# Reshaping a nanobody against an EthD domain protein

A methionine on a helix, flanked by small alanines and glycines, marked the binding site on this EthD domain-containing protein from Diaporthales. Nearby lay a glutamine-proline loop and a hydrophobic strand.

Target: MASTTSHVTVLYPNKEGYKFDMDYYLKKHMPLVQDKWGSFGLKQYYVTDLRGEDQPYTVTCTLVWEGGLEGFAKGVEAAGAEVMGDVSNFSSEQPLLIKGSVVGTMN

Starting nanobody: EVQLVESGGGQVETGGSLRLSCQASGSNFRNYYIAWFRQRPGKEREFVATIFQNPFFATYGSSVKGRFTISRDNAKSTVYLQMNSLKPEDTAVYYCYAYAGSDKSWGQGTQVTVSS

Co-folded model of the target and the binder:
Amino acid sequence: MASTTSHVTVLYPNKEGYKFDMDYYLKKHMPLVQDKWGSFGLKQYYVTDLRGEDQPYTVTCTLVWEGGLEGFAKGVEAAGAEVMGDVSNFSSEQPLLIKGSVVGTMN
Amino acid sequence: EVQLVESGGGQVETGGSLRLSCQASGSNFRNYYIAWFRQRPGKEREFVATIFQNPFFATYGSSVKGRFTISRDNAKSTVYLQMNSLKPEDTAVYYCYAYAGSDKSWGQGTQVTVSS
Repeated sequence: MASTTSHVTVLYPNKEGYKFDMDYYLKKHMPLVQDKWGSFGLKQYYVTDLRGEDQPYTVTCTLVWEGGLEGFAKGVEAAGAEVMGDVSNFSSEQPLLIKGSVVGTMN
Repeated sequence: EVQLVESGGGQVETGGSLRLSCQASGSNFRNYYIAWFRQRPGKEREFVATIFQNPFFATYGSSVKGRFTISRDNAKSTVYLQMNSLKPEDTAVYYCYAYAGSDKSWGQGTQVTVSS
């Protein structure tokens, strides 16, 4: 059986003068994401706070998709405009997205 | 507020190809997420494709995946939809949609008609 776990990682750039509302992100945005995309195979997410360091990104979120990236594509089809349209409510910066299959984990 | 103008629609035979363009006017095109939707006769408007910034990937509706390709040229403030292997079921008005937070805009649409 082919690997079914994939990640989509959302990265918010560290740009001088950026604004990022972590409270809104955790209390409003991520619950919206879970509500809209949970039934399409979104199993878990991890939000990582990188602020306060001289790093290329300020916040990242890794979305863990059971069943591969087809679930993510269906989620975008169903509610992508609503989820992505919410970004300006918490971030001055548009995120970058990267994706891939999980090919190794700890036993 | 962004304004969108679609073009490139027309009549084509089954199996044919068309390329749609969505020309944006206004500032800050780079800040908008851009998607294509379509409305088939008697149906609700449905998602077709969207493209994320730094065009490292796009996402497609299941009925068009493998046949349609979305692309984006920020320098020309334009998003394209290349439609190949067209079927009568693809007959619809195609709409470009742009959004950035609460700033949302639809184009007027362009008709695509695929004859059998």

Every structure and binding outcome described here was computed, not measured. Residues are numbered sequentially along each chain, without an antibody numbering scheme. Each design was built on and compared with the best so far, called the reference.

## Design 1: isoleucine in place of Tyr33 and Phe52

In the nanobody, Tyr33 of CDR1 rested on target Met84, while Phe52 of CDR2 touched target Phe72, Val76, Met84 and Leu97. Putting isoleucine at both was predicted to diminish binding sharply. No reliable pose emerged. The smaller side chains probably underfilled this hydrophobic patch, although neither change could be blamed individually.

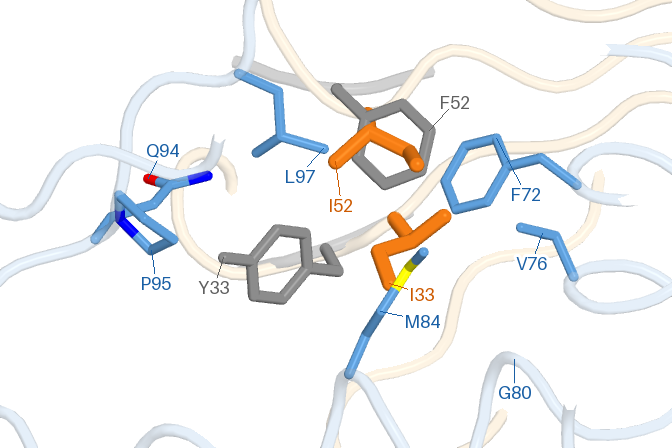
Isoleucine in place of Tyr33 and Phe52 near target Phe72, Val76, Met84 and Leu97, with old side chains gray, new ones orange and target residues blue. These views use one predicted model apiece and draw its polar contacts as dashes; only those that persist from model to model count as bonds in the text.

## Design 2: serine in place of Asn31, lysine in place of Tyr33

Asn31 of CDR1 lay against target Gln94 and made a backbone hydrogen bond to it, while Tyr33 covered target Met84. With serine and lysine substituted, predicted binding was much weaker, and the complex could not be modelled confidently. A charge beside the methionine was a plausible cause, but serine may have contributed.

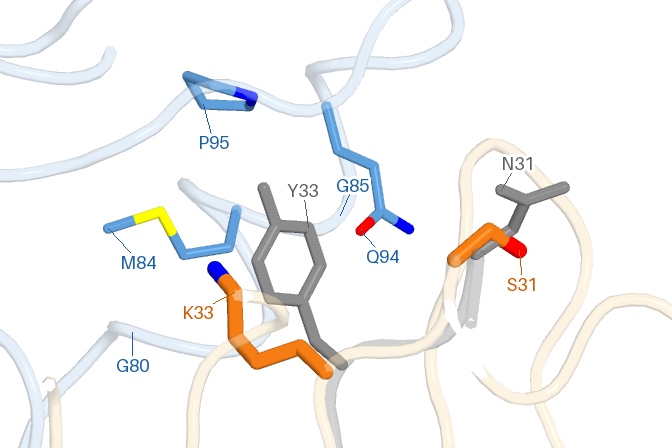
Serine in place of Asn31 and lysine in place of Tyr33, overlaid on the earlier pose near target Met84 and Gln94.

## Design 3: asparagine in place of Gln53

Gln53 of CDR2 only grazed target Gln94. Asparagine, one methylene shorter, was predicted to boost binding, and this design became the reference. Asn53 hydrogen-bonded to the backbone of target Pro95, and nanobody Arg30 gained a backbone hydrogen bond to target Gln94. The shorter amide apparently suited the distance to this loop.

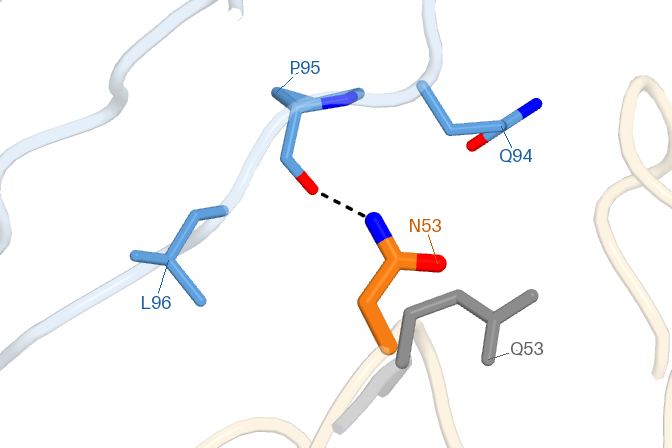
Asparagine in place of Gln53, beside target Gln94, Pro95 and Leu96.

## Design 4: leucine in place of Ala100

Ala100 of CDR3 made slight contact with target Gly85 and Ser88. With leucine there, the nanobody was far less likely to bind, by the model, and had no dependable pose. There may have been too little room against the helix for a larger side chain.

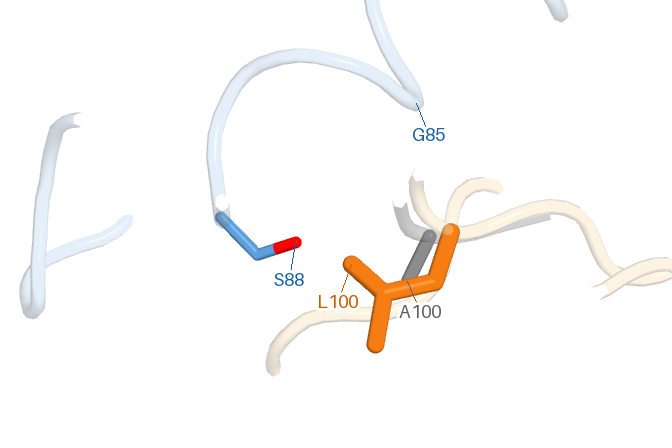
Leucine in place of Ala100, near target Gly85 and Ser88.

## Design 5: isoleucine in place of Phe56

Phe56 of CDR2 made a backbone hydrogen bond to target Lys99. Isoleucine was predicted to be deleterious. It held no steady target contact, and although nanobody Pro55 now touched target Leu96, Asn53 lost its bond to target Pro95. Branching close to the backbone may have reshaped the loop.

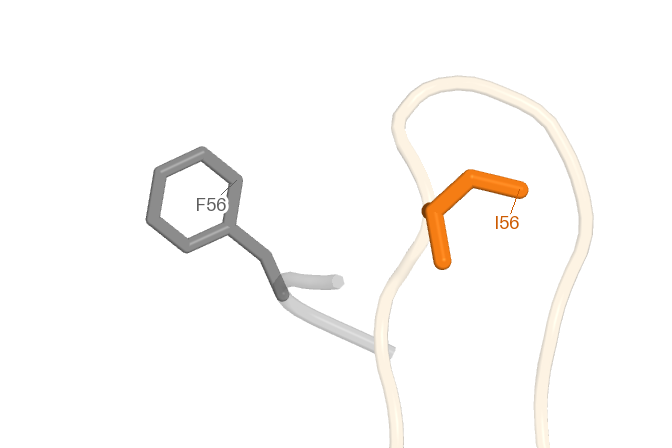
Isoleucine in place of Phe56, with the old binder overlaid on the new pose and no target residue near enough to draw.

## Design 6: tryptophan in place of Phe56

The same phenylalanine, with its backbone bond to target Lys99, was exchanged for tryptophan. This design was predicted to bind worse. Trp56 packed against target Ile98, but nanobody Arg30 and Asn31 lost their hydrogen bonds to target Gln94, as did Asn53 to target Pro95. Accommodating the larger ring probably shifted the nanobody.

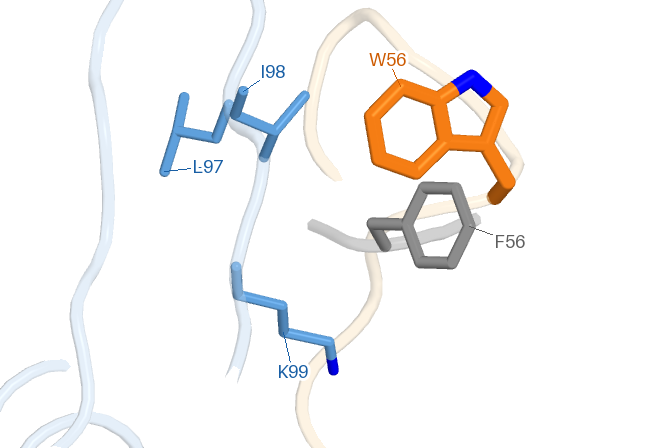
Tryptophan in place of Phe56, by target Leu97, Ile98 and Lys99.

## Design 7: arginine in place of Phe56

Arginine was also substituted for the phenylalanine bonded to target Lys99. Predicted binding was far weaker, with no credible pose. Repulsion from that lysine may have contributed, but the two uncharged replacements suggested that phenylalanine's shape also mattered.

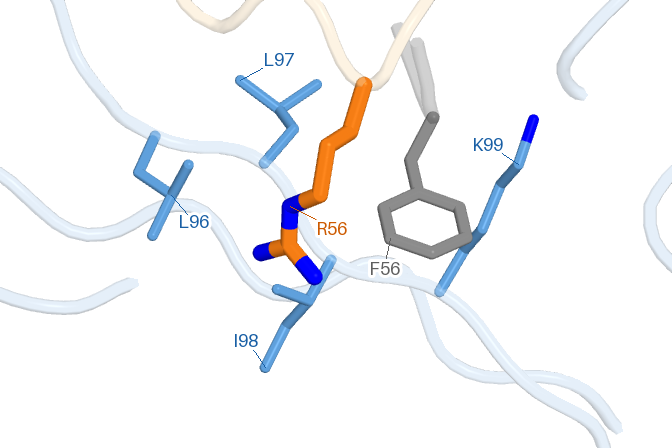
Arginine in place of Phe56, overlaid on the earlier pose along target Leu96 to Lys99.

## Design 8: valine in place of Phe52

In the reference, Phe52 spanned target Val76 and Met84. Valine there was predicted to diminish binding. It touched target Met84 and Leu97 but not Val76, and the hydrogen bonds from nanobody Arg30 and Asn53 disappeared. As design 1 had suggested, this patch seemed to need a ring's reach as well as hydrophobicity.

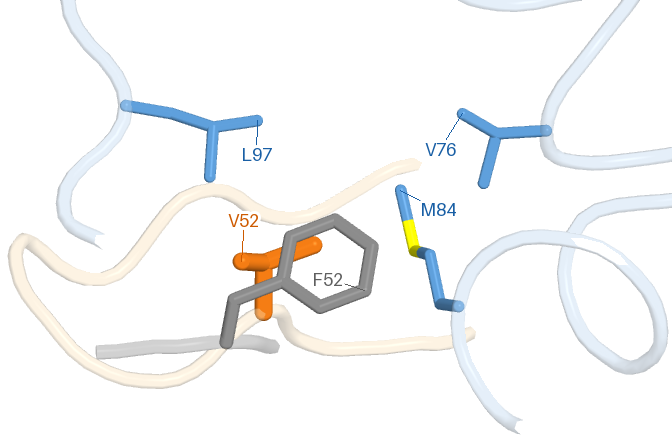
Valine in place of Phe52, among target Val76, Met84 and Leu97.

## Design 9: glutamate in place of Tyr33

Tyr33 lay across target Gly80, Ala81 and Met84. The change to glutamate was predicted to be strongly deleterious, leaving the pose uncertain. Small helix residues offer a flat surface to an aromatic ring but little to compensate a buried charge. All three replacements of Tyr33 were consistent with a need for the ring, though only this one was tested alone.

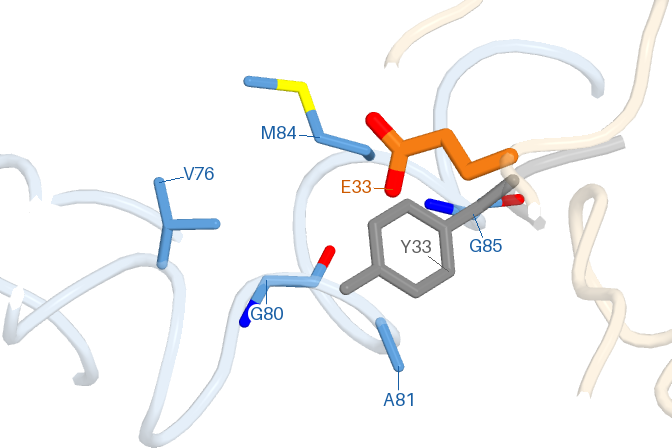
Glutamate in place of Tyr33, overlaid on the earlier pose near target Gly80, Ala81 and Met84.

## Design 10: serine in place of Thr50

Thr50 of CDR2 just brushed target Val76. Serine, lacking only a methyl group, made the nanobody much less likely to bind, by the model. No convincing pose remained. So slight a contact did not explain the loss; perhaps the methyl supported neighboring nanobody side chains.

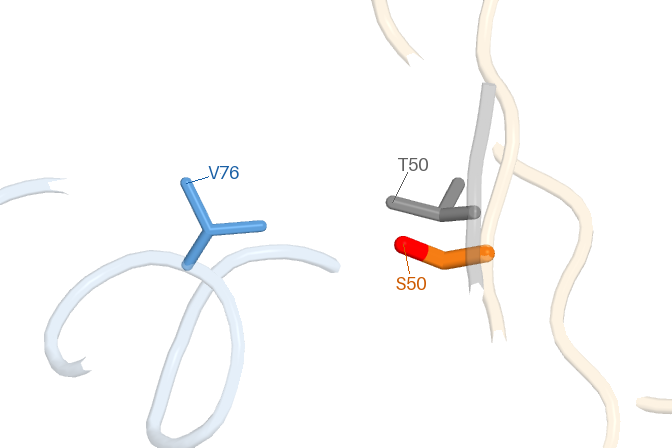
Serine in place of Thr50, near target Val76.

## Design 11: lysine in place of Tyr99

Tyr99 of CDR3 sat against target Ala81 and Glu82. The lysine design was predicted to bind better and became the reference. Lys99 packed against target Ala81 and Gly85 with no salt bridge evident, so its hydrocarbon stem may simply have fitted better than the ring. The hydrogen bonds from nanobody Arg30 and Asn53 were lost, indicating that they were not indispensable.

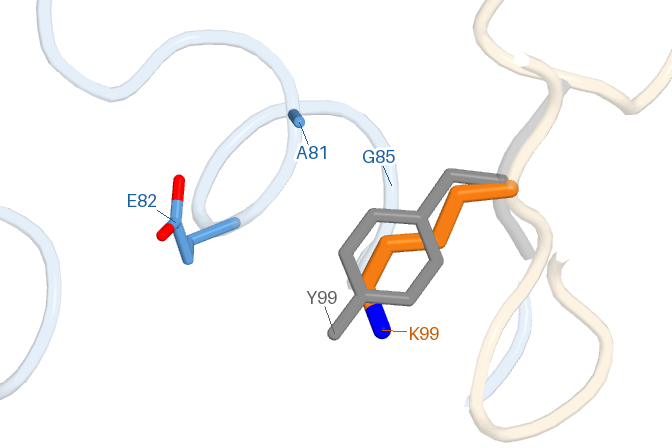
Lysine in place of Tyr99, beside target Ala81, Glu82 and Gly85.

## Design 12: leucine in place of Asn54, tryptophan in place of Phe57

In CDR2, Asn54 lightly touched target Leu96 and Leu97, and Phe57 rested on target Leu97 and Lys99. Leucine and tryptophan together were predicted to be neutral, so the reference stood. Leu54 packed against target Leu96 and formed a hydrogen bond between its backbone and that of target Leu97. Trp57 contacted target Phe72 and Lys99. Gains and costs may have cancelled.

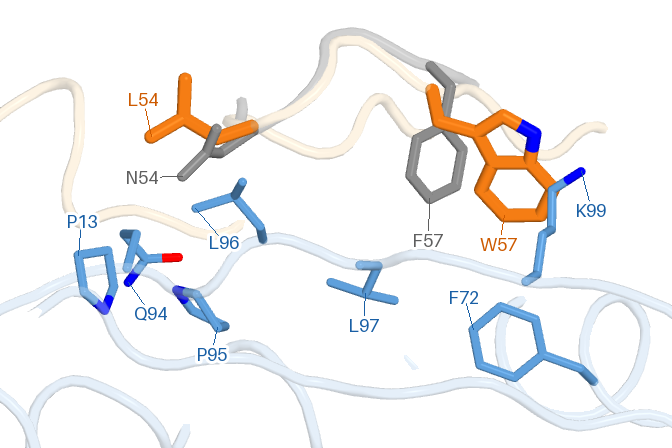
Leucine in place of Asn54 and tryptophan in place of Phe57, near target Phe72, Leu96, Leu97 and Lys99.

## Design 13: isoleucine in place of Tyr32

Tyr32 of CDR1 had no consistent target contact. With isoleucine, predicted binding was weaker. Ile32 scarcely reached target Gln94. Nanobody Asn31 gained a hydrogen bond to the backbone of target Ser92, but Phe52 left target Val76, and Arg30 approached the like charge of target Lys15. In this setting, the loop apparently rearranged at a net cost.

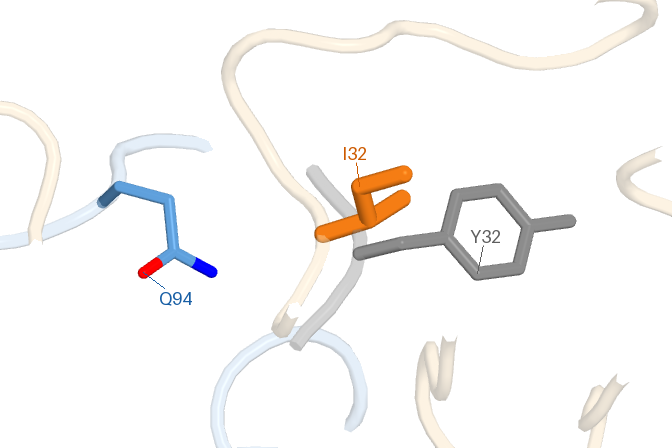
Isoleucine in place of Tyr32, near target Gln94.

## Design 14: isoleucine in place of Lys99

Nanobody Lys99 packed against target Ala81 and Gly85. Isoleucine was predicted to be beneficial and was carried into the reference. It kept both contacts, while nanobody Phe47 gained target Val76, Pro55 gained target Ile98, and Thr59 moved from target Val76 to Phe72. The progression from tyrosine through lysine to isoleucine suggested that aliphatic packing mattered here and charge was unnecessary.

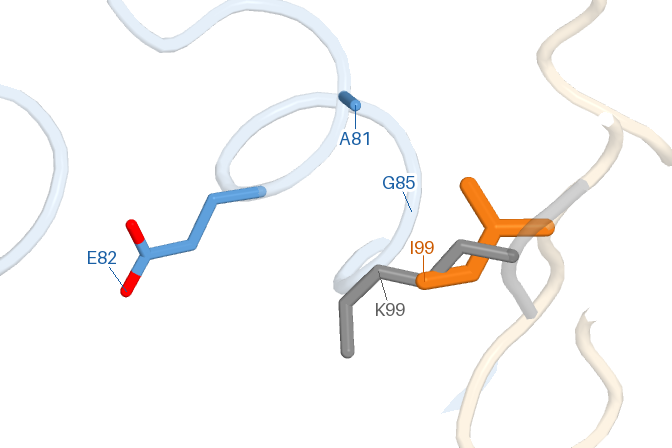
Isoleucine in place of Lys99, beside target Ala81, Glu82 and Gly85.

## Design 15: phenylalanine in place of Tyr32

Tyr32 now made marginal contact with target Gln94. Removing its hydroxyl to give phenylalanine left predicted binding about the same, and the change was not kept. Phe32 had no stable target contact, and nanobody Ile99 lost target Ala81. The hydroxyl seemed to contribute little.

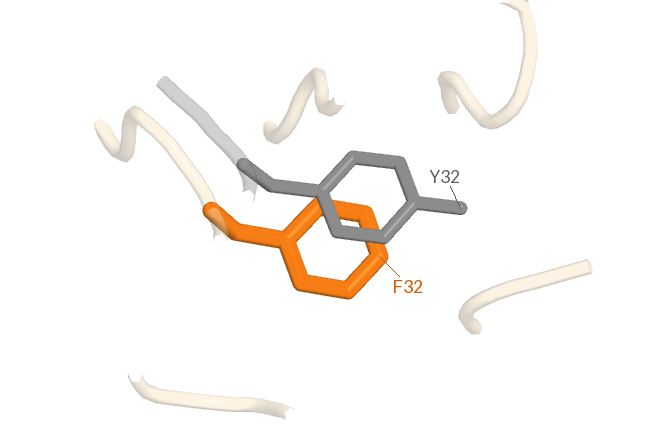
Phenylalanine in place of Tyr32, with no target residue near enough to draw.

## Design 16: proline in place of Asn31, isoleucine in place of Tyr32

Asn31 and Tyr32 each only skimmed target Gln94. Proline and isoleucine together were predicted to boost binding, giving a new reference. Pro31 remained peripheral, but Ile32 nestled among target Met84, Val87, Gln94 and Pro95. Nanobody Tyr97 lost target Ala81, and Gly101 lost its backbone hydrogen bonds to target Gly85 and Ser88.

Proline restricts the backbone and may have turned Ile32 toward the target, a fit absent in design 13. However, proline was never tested alone, and position 99 had also changed in between.

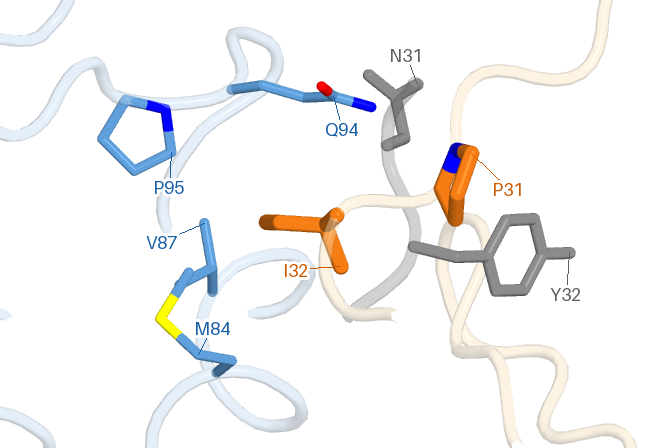
Proline in place of Asn31 and isoleucine in place of Tyr32, by target Met84, Val87, Gln94 and Pro95.

## Design 17: lysine in place of Ser102

Ser102 of CDR3 had fleeting contact with target Ser88. Lysine was predicted to be neutral and was not adopted. It hydrogen-bonded to target Asn89, but such a bond at the rim probably gained little over bonding to water.

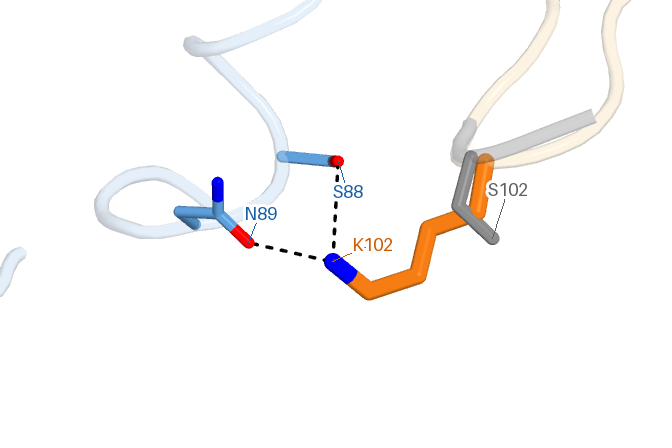
Lysine in place of Ser102, near target Ser88 and Asn89.

## The final design

Design 16 was the best overall, carrying Pro31, Ile32, Asn53 and Ile99. It was predicted to bind far better than the starting nanobody, with a confidently modelled interface.

Final nanobody: EVQLVESGGGQVETGGSLRLSCQASGSNFRPIYIAWFRQRPGKEREFVATIFNNPFFATYGSSVKGRFTISRDNAKSTVYLQMNSLKPEDTAVYYCYAIAGSDKSWGQGTQVTVSS

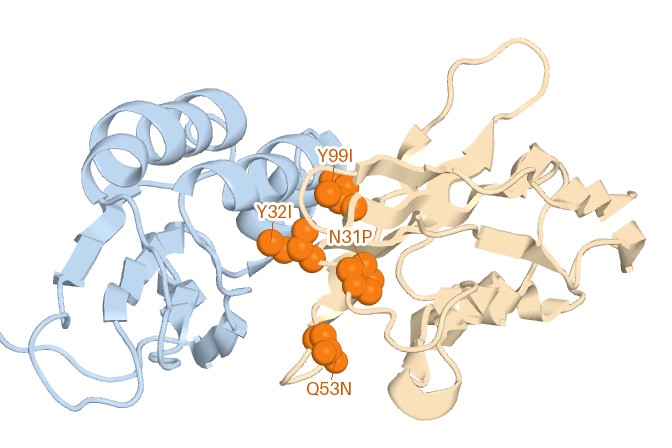
The final complex, with the target pale blue, the nanobody pale orange and the side chains changed from the start as orange spheres.

## What the predictions favored

The modelled interface was mainly hydrophobic. The predictions favored aromatic rings at nanobody positions 33 and 52, beside target Met84, and isoleucine at 99, against target Ala81 and Gly85. Isoleucine at 32 was favored in the company of Pro31 and Ile99. Nanobody Phe47, Pro55, Phe57 and Thr59 extended the packing over the helix and strand. Polar links joined nanobody Arg30 to target Gln94, Ser62 to target Glu77, and Lys65 to target Glu70.

The predictions also favored asparagine at nanobody position 53 and keeping Thr50, Phe56 and Ala100, despite their modest direct contacts. They argued against charge at 33 or 56, smaller side chains at 50 or 52, and bulk at 100. An added hydrogen bond did not reliably improve predicted binding; close nonpolar fit around target Met84 appeared to be the better guide.